Researcher: The target is an FMN-dependent NADH:quinone oxidoreductase, or possibly one domain of it, and the binder is a 73-residue minibinder.

Target sequence: MNILHIDCSARRESHSRQLSAAVVERLLAIVPDAHIRRRDLGYEPIPHLGAAYATALSTPATLAAAGRSADALCLAEQLIQEVEHSDVIVIGTPMNNFTVPSVLKAWIDQILRVGRTMKSTPAGKVGLLRDRPVFIGIASGGVFTGDRANQPDFLTPYLNAVLGCIGLNTVHYLPLQATAFMDDARAAERRRSLIATIEPAMASLVRYAV

Starting design: VAVTAASLKAKFRERGLERLLRRMTDLLVGEEGATLEEALAALDDEPQFVALSEEERREVKAEIRDAASFSGD

This is the structural model for those sequences.
Amino acid sequence: MNILHIDCSARRESHSRQLSAAVVERLLAIVPDAHIRRRDLGYEPIPHLGAAYATALSTPATLAAAGRSADALCLAEQLIQEVEHSDVIVIGTPMNNFTVPSVLKAWIDQILRVGRTMKSTPAGKVGLLRDRPVFIGIASGGVFTGDRANQPDFLTPYLNAVLGCIGLNTVHYLPLQATAFMDDARAAERRRSLIATIEPAMASLVRYAV
Amino acid sequence: VAVTAASLKAKFRERGLERLLRRMTDLLVGEEGATLEEALAALDDEPQFVALSEEERREVKAEIRDAASFSGD
Repeated sequence: MNILHIDCSARRESHSRQLSAAVVERLLAIVPDAHIRRRDLGYEPIPHLGAAYATALSTPATLAAAGRSADALCLAEQLIQEVEHSDVIVIGTPMNNFTVPSVLKAWIDQILRVGRTMKSTPAGKVGLLRDRPVFIGIASGGVFTGDRANQPDFLTPYLNAVLGCIGLNTVHYLPLQATAFMDDARAAERRRSLIATIEPAMASLVRYAV
Repeated sequence: VAVTAASLKAKFRERGLERLLRRMTDLLVGEEGATLEEALAALDDEPQFVALSEEERREVKAEIRDAASFSGD
């Protein structure tokens, strides 16, 4: 089993990092010989797209595939291969300004590529990647879920849409909320409770890995 | 300006107001979660809050509202 573990926080002591690490630790308890590929977007952010790369992405897929392999898109290809080689993806992210942080957006911009991870059809966009589960730990200072939330959620609908575009339709969210007010003991309790909600999804991975 | 959750907790601990933060947590993420404004209104009954001046009470509530809007990281 190959686990792609992505973190987005720029902070060393981070609720989203602790939450994603706890998910990975639980997966390792279920599948002890799993291999972990780490992508730390917070400490090692990837470059934002430049004008030449944006021009390459807007070229029709038949021209892009034929003329512009490998060297111009080397980082994008590496990031896409990390996703393709994974059996499960774990993402730890804060909610920044109602949505994903800029470093996660930079990663999304690299992996959504017409002719490589998605294609257009008359019925809409179709993902080219094999489906695999994605576990997304979200750290928020306030509350963004439910009818009584104090802030809107532009993070989960956005990630549903972009991951769906590339064929990733099995997404599980772990919202760690009100972290602005939590002490360490309460936060640890909430992390355990959130992980318990995804135990059935994690257990199903063993059925096909063995 | 990046005001963090850790900054709020440290500031409130130094002022002896940690119980207010625990109360906010219990109200916001409890089984029948309160709205932010309902949770803030419930602080009016807390002894640590009642002991504050009117200006301090207004400032404490403003700091809590701001913290609820920040990154949870």

How does the binder sit?

Modeller: All structures and binding changes here are computed, and none is confirmed by measurement. Binder residues L8 in helix 1, L21, M24 and L28 in helix 2, and I64 and A68 in helix 5 gather around target F181. Binder G33, T35 and E38 meet target R148. At the end of the binder's tail, D73 hydrogen-bonds to target S9, S14 and S16.

Researcher: Would you expect L28N and V29P in helix 2, with T35V in the following loop, to destabilise the complex?

Modeller: Yes, it is likely destabilised by a large margin. In the parent sequence, L28 lies against target A178 and F181, V29 against Q177 and M182, and T35 against R148. The mutant has no reliable pose, so its contacts are unknown. Asparagine is a polar replacement at a greasy site and proline disrupts helices, but no edit can be blamed individually. The parent sequence stays.

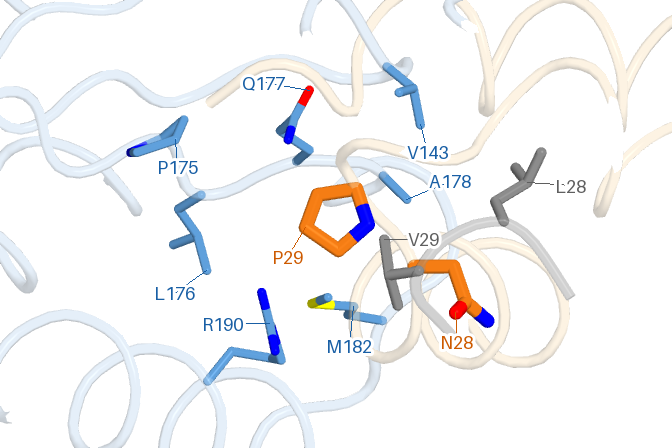
L28N and V29P, with the mutant laid onto the earlier design's pose near target Q177, A178 and M182, showing old side chains in gray, new ones in orange and target residues in blue. The close-ups each come from a single predicted structure, whose polar contacts are dashed; the text goes by what most predictions agree on, which may be fewer bonds.

Researcher: Is S69N, in helix 5, likely to hurt the interaction?

Modeller: No, the predicted interaction stays about the same. Serine only grazes target Q151, while the longer asparagine hydrogen-bonds to target N150. A bond at the rim may gain little over the bonds to water it replaces. The edit is not kept.

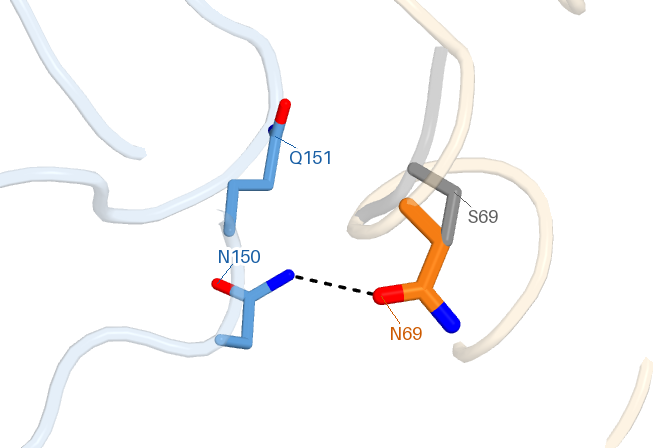
S69N beside target N150 and Q151.

Researcher: Characterise the binding outcome of L8N, L36Q and A68S, in helices 1, 3 and 5.

Modeller: Predicted binding is impaired. L8 and A68 originally touch target F181, L36 rests on target N150, and the backbone of A68 bonds to target G142 and N150. The mutant cannot be placed with confidence. All three edits make nonpolar side chains polar, which plausibly suits the surroundings of an aromatic ring poorly. We drop them.

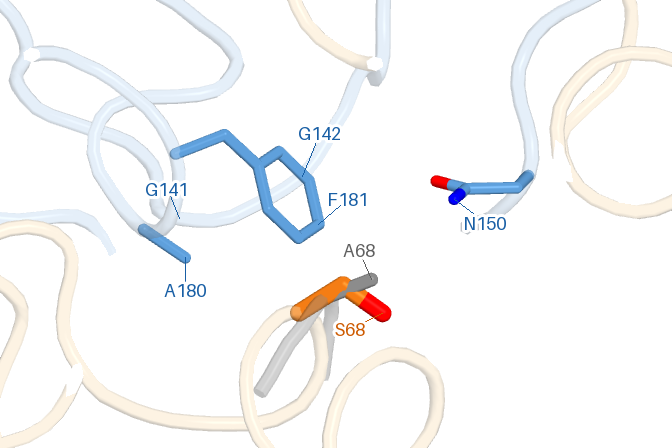
A68S among target G142, N150 and F181.

Researcher: Sort L21Y with T25R, both in helix 2, into stronger binder, weaker binder or no change.

Modeller: A weaker binder is predicted. In the parent sequence, L21 touches target F181, while T25 bonds to that residue's backbone and contacts M182 and R186. The new pose is uncertain. Both replacements are larger, and arginine would bring positive charge near target R186, so crowding or repulsion could be responsible. Neither is kept.

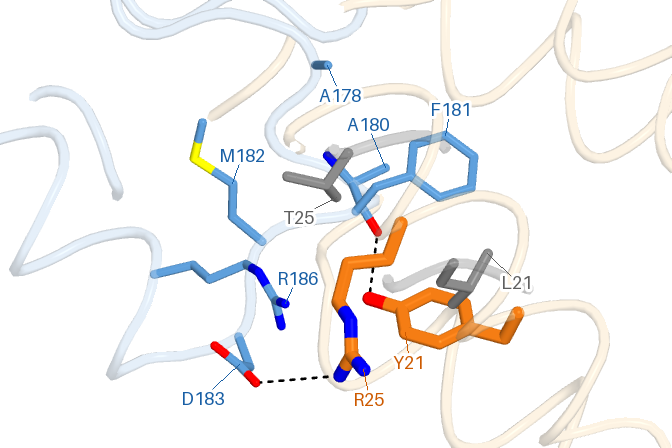
L21Y and T25R near target F181, M182 and R186.

Researcher: Would T25V, A68H and the tail edit G72L destabilise the complex?

Modeller: Yes, it is likely destabilised. No dependable pose emerges. Valine lacks the hydroxyl that T25 offers to the backbone of target F181. Histidine adds a ring where A68 approaches target G142, and leucine restricts the glycine backbone that bonds to target T179. Any of these could matter, and the parent sequence stands.

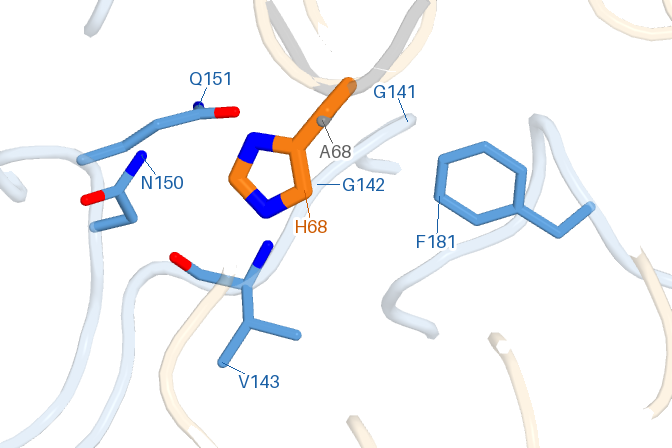
A68H near target G142, N150 and F181.

Researcher: Are M24L, T25Y and G72Q likely to hurt the interaction?

Modeller: Yes, they likely hurt it. L24 keeps the methionine's contact with target F181. Y25 spreads across target A178, F181, M182 and R186 but loses the threonine's hydrogen bond, and Q72 trades the bond to target T179 for contact with N96. Binder R22 gains a salt bridge to target D183, and D73 gains some packing. However, binder L28 leaves A178, V29 leaves Q177, and A68 loses its bond to N150. The added bulk may displace its neighbours. We discard this mutant.

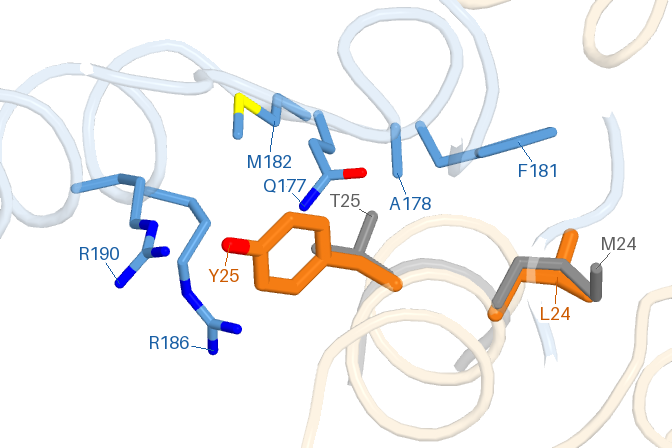
M24L and T25Y beside target A178, F181, M182 and R186.

Researcher: What is the binding outcome of L8K alone?

Modeller: Binding is predicted to be severely impaired. Leucine sits against target F181, and with lysine there is no trustworthy pose. I infer that a charge is poorly tolerated in this nonpolar cluster, whether at the interface or within the binder's own fold. That would also fit the earlier mutant containing L8N. Leucine stays.

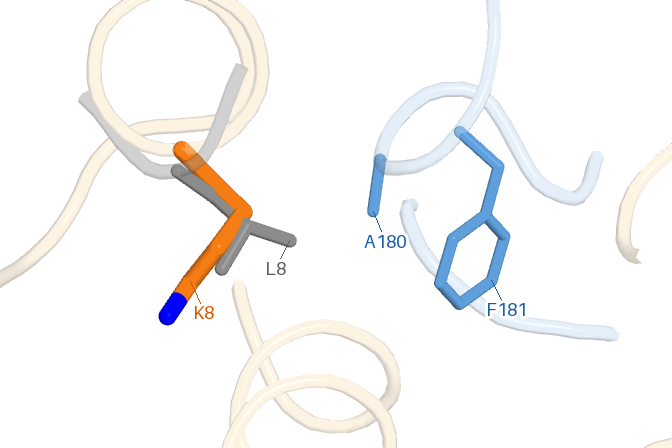
L8K next to target A180 and F181.

Researcher: Which bin takes T25A with T35W: stronger, weaker or no change?

Modeller: No real change is predicted. A25 still touches target F181 but gives up the hydrogen bond and the contacts with M182 and R186. W35 covers target D147 as well as R148, while the salt bridge from binder E38 to R148 and the bond from binder G72 to T179 disappear. Gains and losses may cancel, and the pair is not adopted.

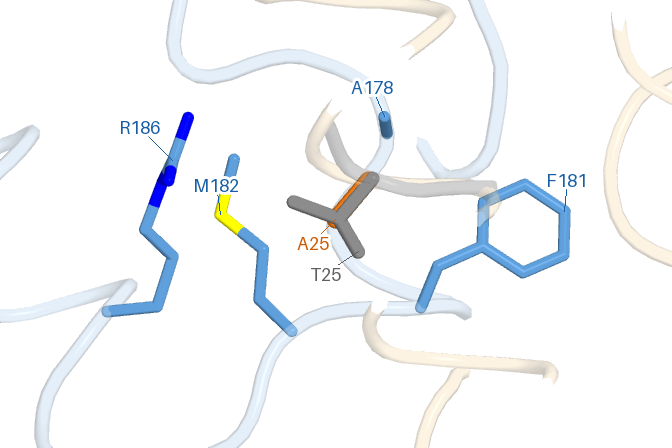
T25A near target F181, M182 and R186.

Researcher: Would you expect T25A with the loop edit G33Q to destabilise the complex?

Modeller: No, the complex is likely stabilised. A25 again keeps only its contact with target F181. Q33 retains the glycine's backbone bond to target R148, lays its side chain along that arginine, and hydrogen-bonds to the backbone of target T145. Glutamine's reach and amide group seem well suited to this polar loop, though neither edit appears alone. Both enter the parent sequence.

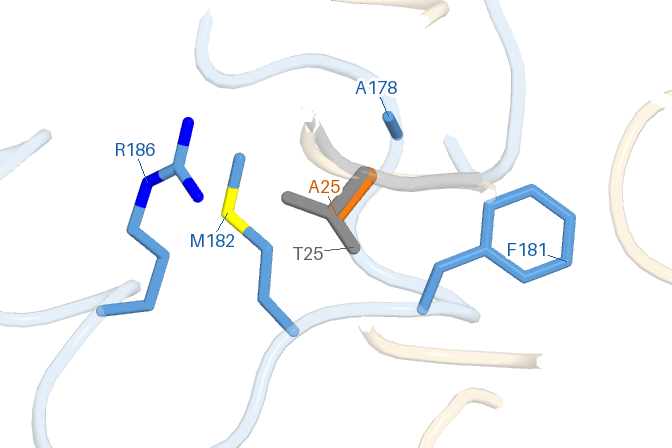
T25A with target A178, F181, M182 and R186.

Researcher: Is A34Y, in the same loop, likely to hurt?

Modeller: No, the interaction probably stays the same. Like alanine, tyrosine only brushes target R148, so the ring apparently finds nothing useful to lie against. We keep alanine.

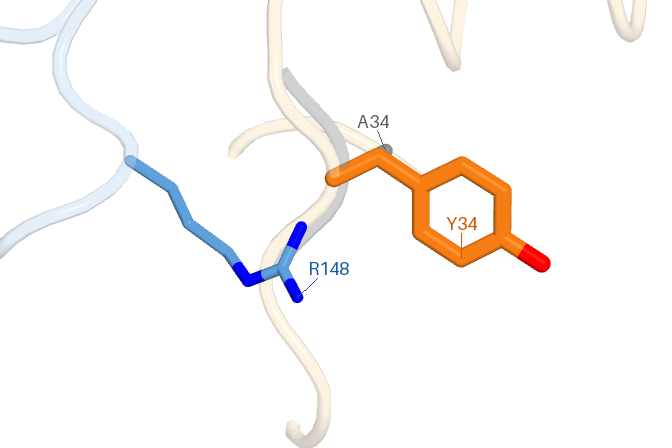
A34Y beside target R148.

Researcher: Characterise binding for L8F, L36F and S69G.

Modeller: Predicted binding is essentially unchanged. F8 keeps the contact with target F181, consistent with this position accepting nonpolar side chains. F36 reaches F181 as well as N150, and G69 loses the serine's faint contacts. Binder A67 now touches F181 and D73 adds a backbone bond to target H15, but A68 loses its hold on F181 and N150. The packing seems merely redistributed, and the parent sequence remains.

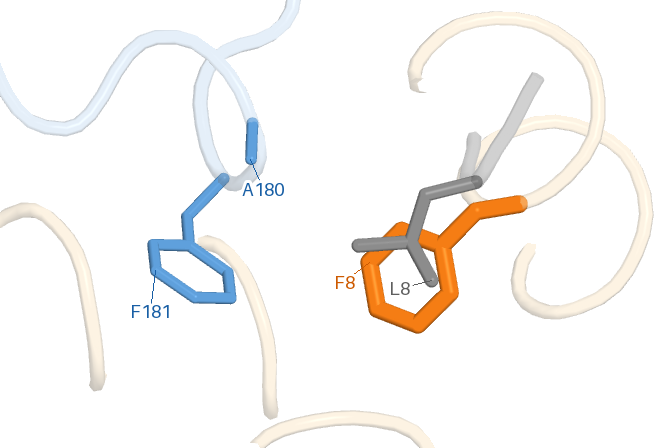
L8F beside target A180 and F181.

Researcher: Stronger, weaker or no change for L21I, I64L and G72A?

Modeller: Weaker, by prediction. I21 and L64 both still contact target F181, and binder A67 joins them. A72 hardly reaches target T179, to which the glycine's backbone bonds. That bond also vanishes in the neutral mutant with T25A and T35W, so its loss is an incomplete explanation. The tail may need glycine's flexibility, or the reshaped side chains may fit less well. None is kept.

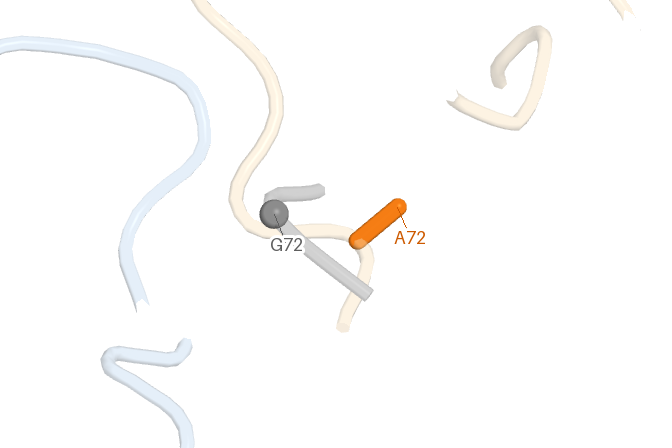
G72A, with the old binder laid onto the new pose and no target residue close enough to be drawn.

Researcher: Would T4D, just before helix 1, destabilise the complex?

Modeller: No, it is likely stabilised. Threonine scarcely meets target R11, whereas aspartate forms a salt bridge with it. Binder K9 and A67 gain contact with target F181, while L8 slips off F181 and V29 off M182. The charge pairing is the likeliest reason for the gain, and T4D joins the parent sequence.

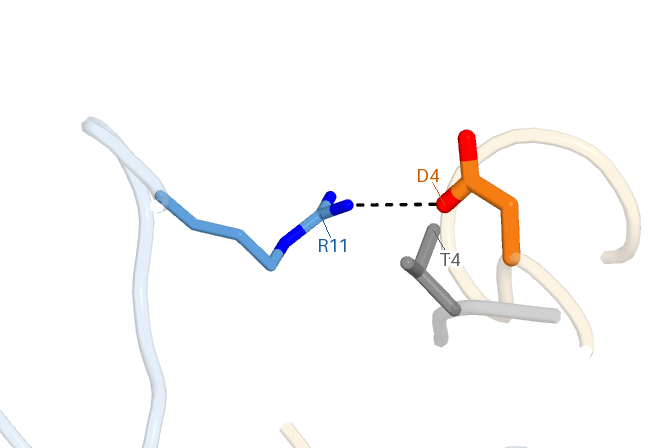
T4D beside target R11.

Researcher: Is A68V likely to hurt the interaction?

Modeller: Yes, it likely does. Valine keeps the backbone bond to target G142 and presses against G142, N150 and F181, but loses the bond to N150. The tail's contacts shift too. Binder S71 gains a bond to target N96, yet the backbone bonds from S71 to G141 and from G72 to S140 break, and D73 loses its packing against R11. A branched side chain probably takes too much room where the backbones meet. Alanine stays.

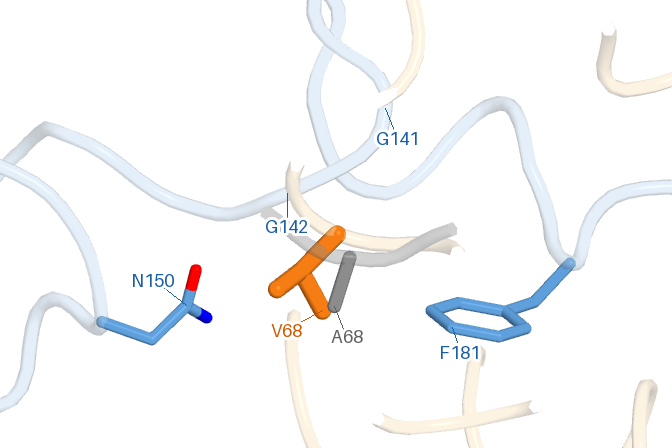
A68V among target G141, G142, N150 and F181.

Researcher: Characterise the outcome of R22F in helix 2, with A34V and I64M.

Modeller: Predicted binding is improved. R22 has only a glancing contact with target F181, while F22 lies against target D183 and R186, replacing a positive charge near that arginine with a flat ring. V34 remains marginal to target R148, and M64 keeps the contact with F181. Binder A25 and V29 regain target M182, Q33 adds a bond to the backbone of R148, and A67 leaves F181. F22 shows the clearest local change, but the credit cannot be separated. All three are kept.

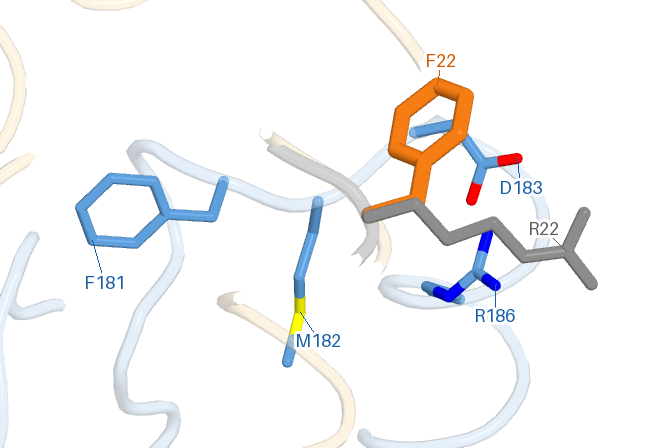
R22F near target F181, M182, D183 and R186.

Researcher: Which design comes out best overall?

Modeller: That one, carrying T4D, R22F, T25A, G33Q, A34V and I64M. Its predicted binding is far better than the starting design's, and its modelled interface is confident.

Final design: VAVDAASLKAKFRERGLERLLFRMADLLVGEEQVTLEEALAALDDEPQFVALSEEERREVKAEMRDAASFSGD

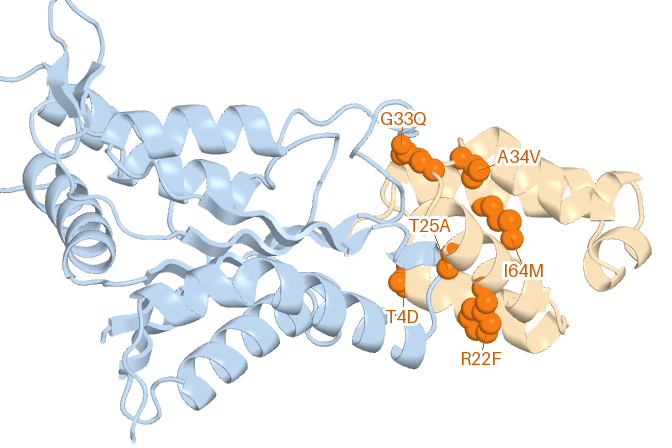
The whole final complex, with the target pale blue, the binder pale orange and side chains that differ from the start as orange spheres.

Researcher: What does this target want from a binder?

Modeller: The predictions favor a nonpolar pocket around target F181, formed by binder L21, M24, A25, L28, M64 and A68, with V29 against target M182. Position 8 is best kept nonpolar, although it no longer touches F181 steadily.

Around that pocket, they favor partners for the target's arginines: an acid at binder position 4 for R11, Q33 and E38 for R148, and F22 and D26 for R186. Only the aspartate at position 4 is supported by an isolated edit. The tail lies backbone to backbone with target S140 and G141, and binder D73 bonds to the serines at target positions 9, 14 and 16.

The predictions argue against charge at binder position 8 and extra bulk at 68. Less certainly, since these edits come in groups, they disfavor polar replacements in the pocket, proline in helix 2, large side chains at 25 and replacing G72. Changes at the rim positions 34 and 69 offer little on their own.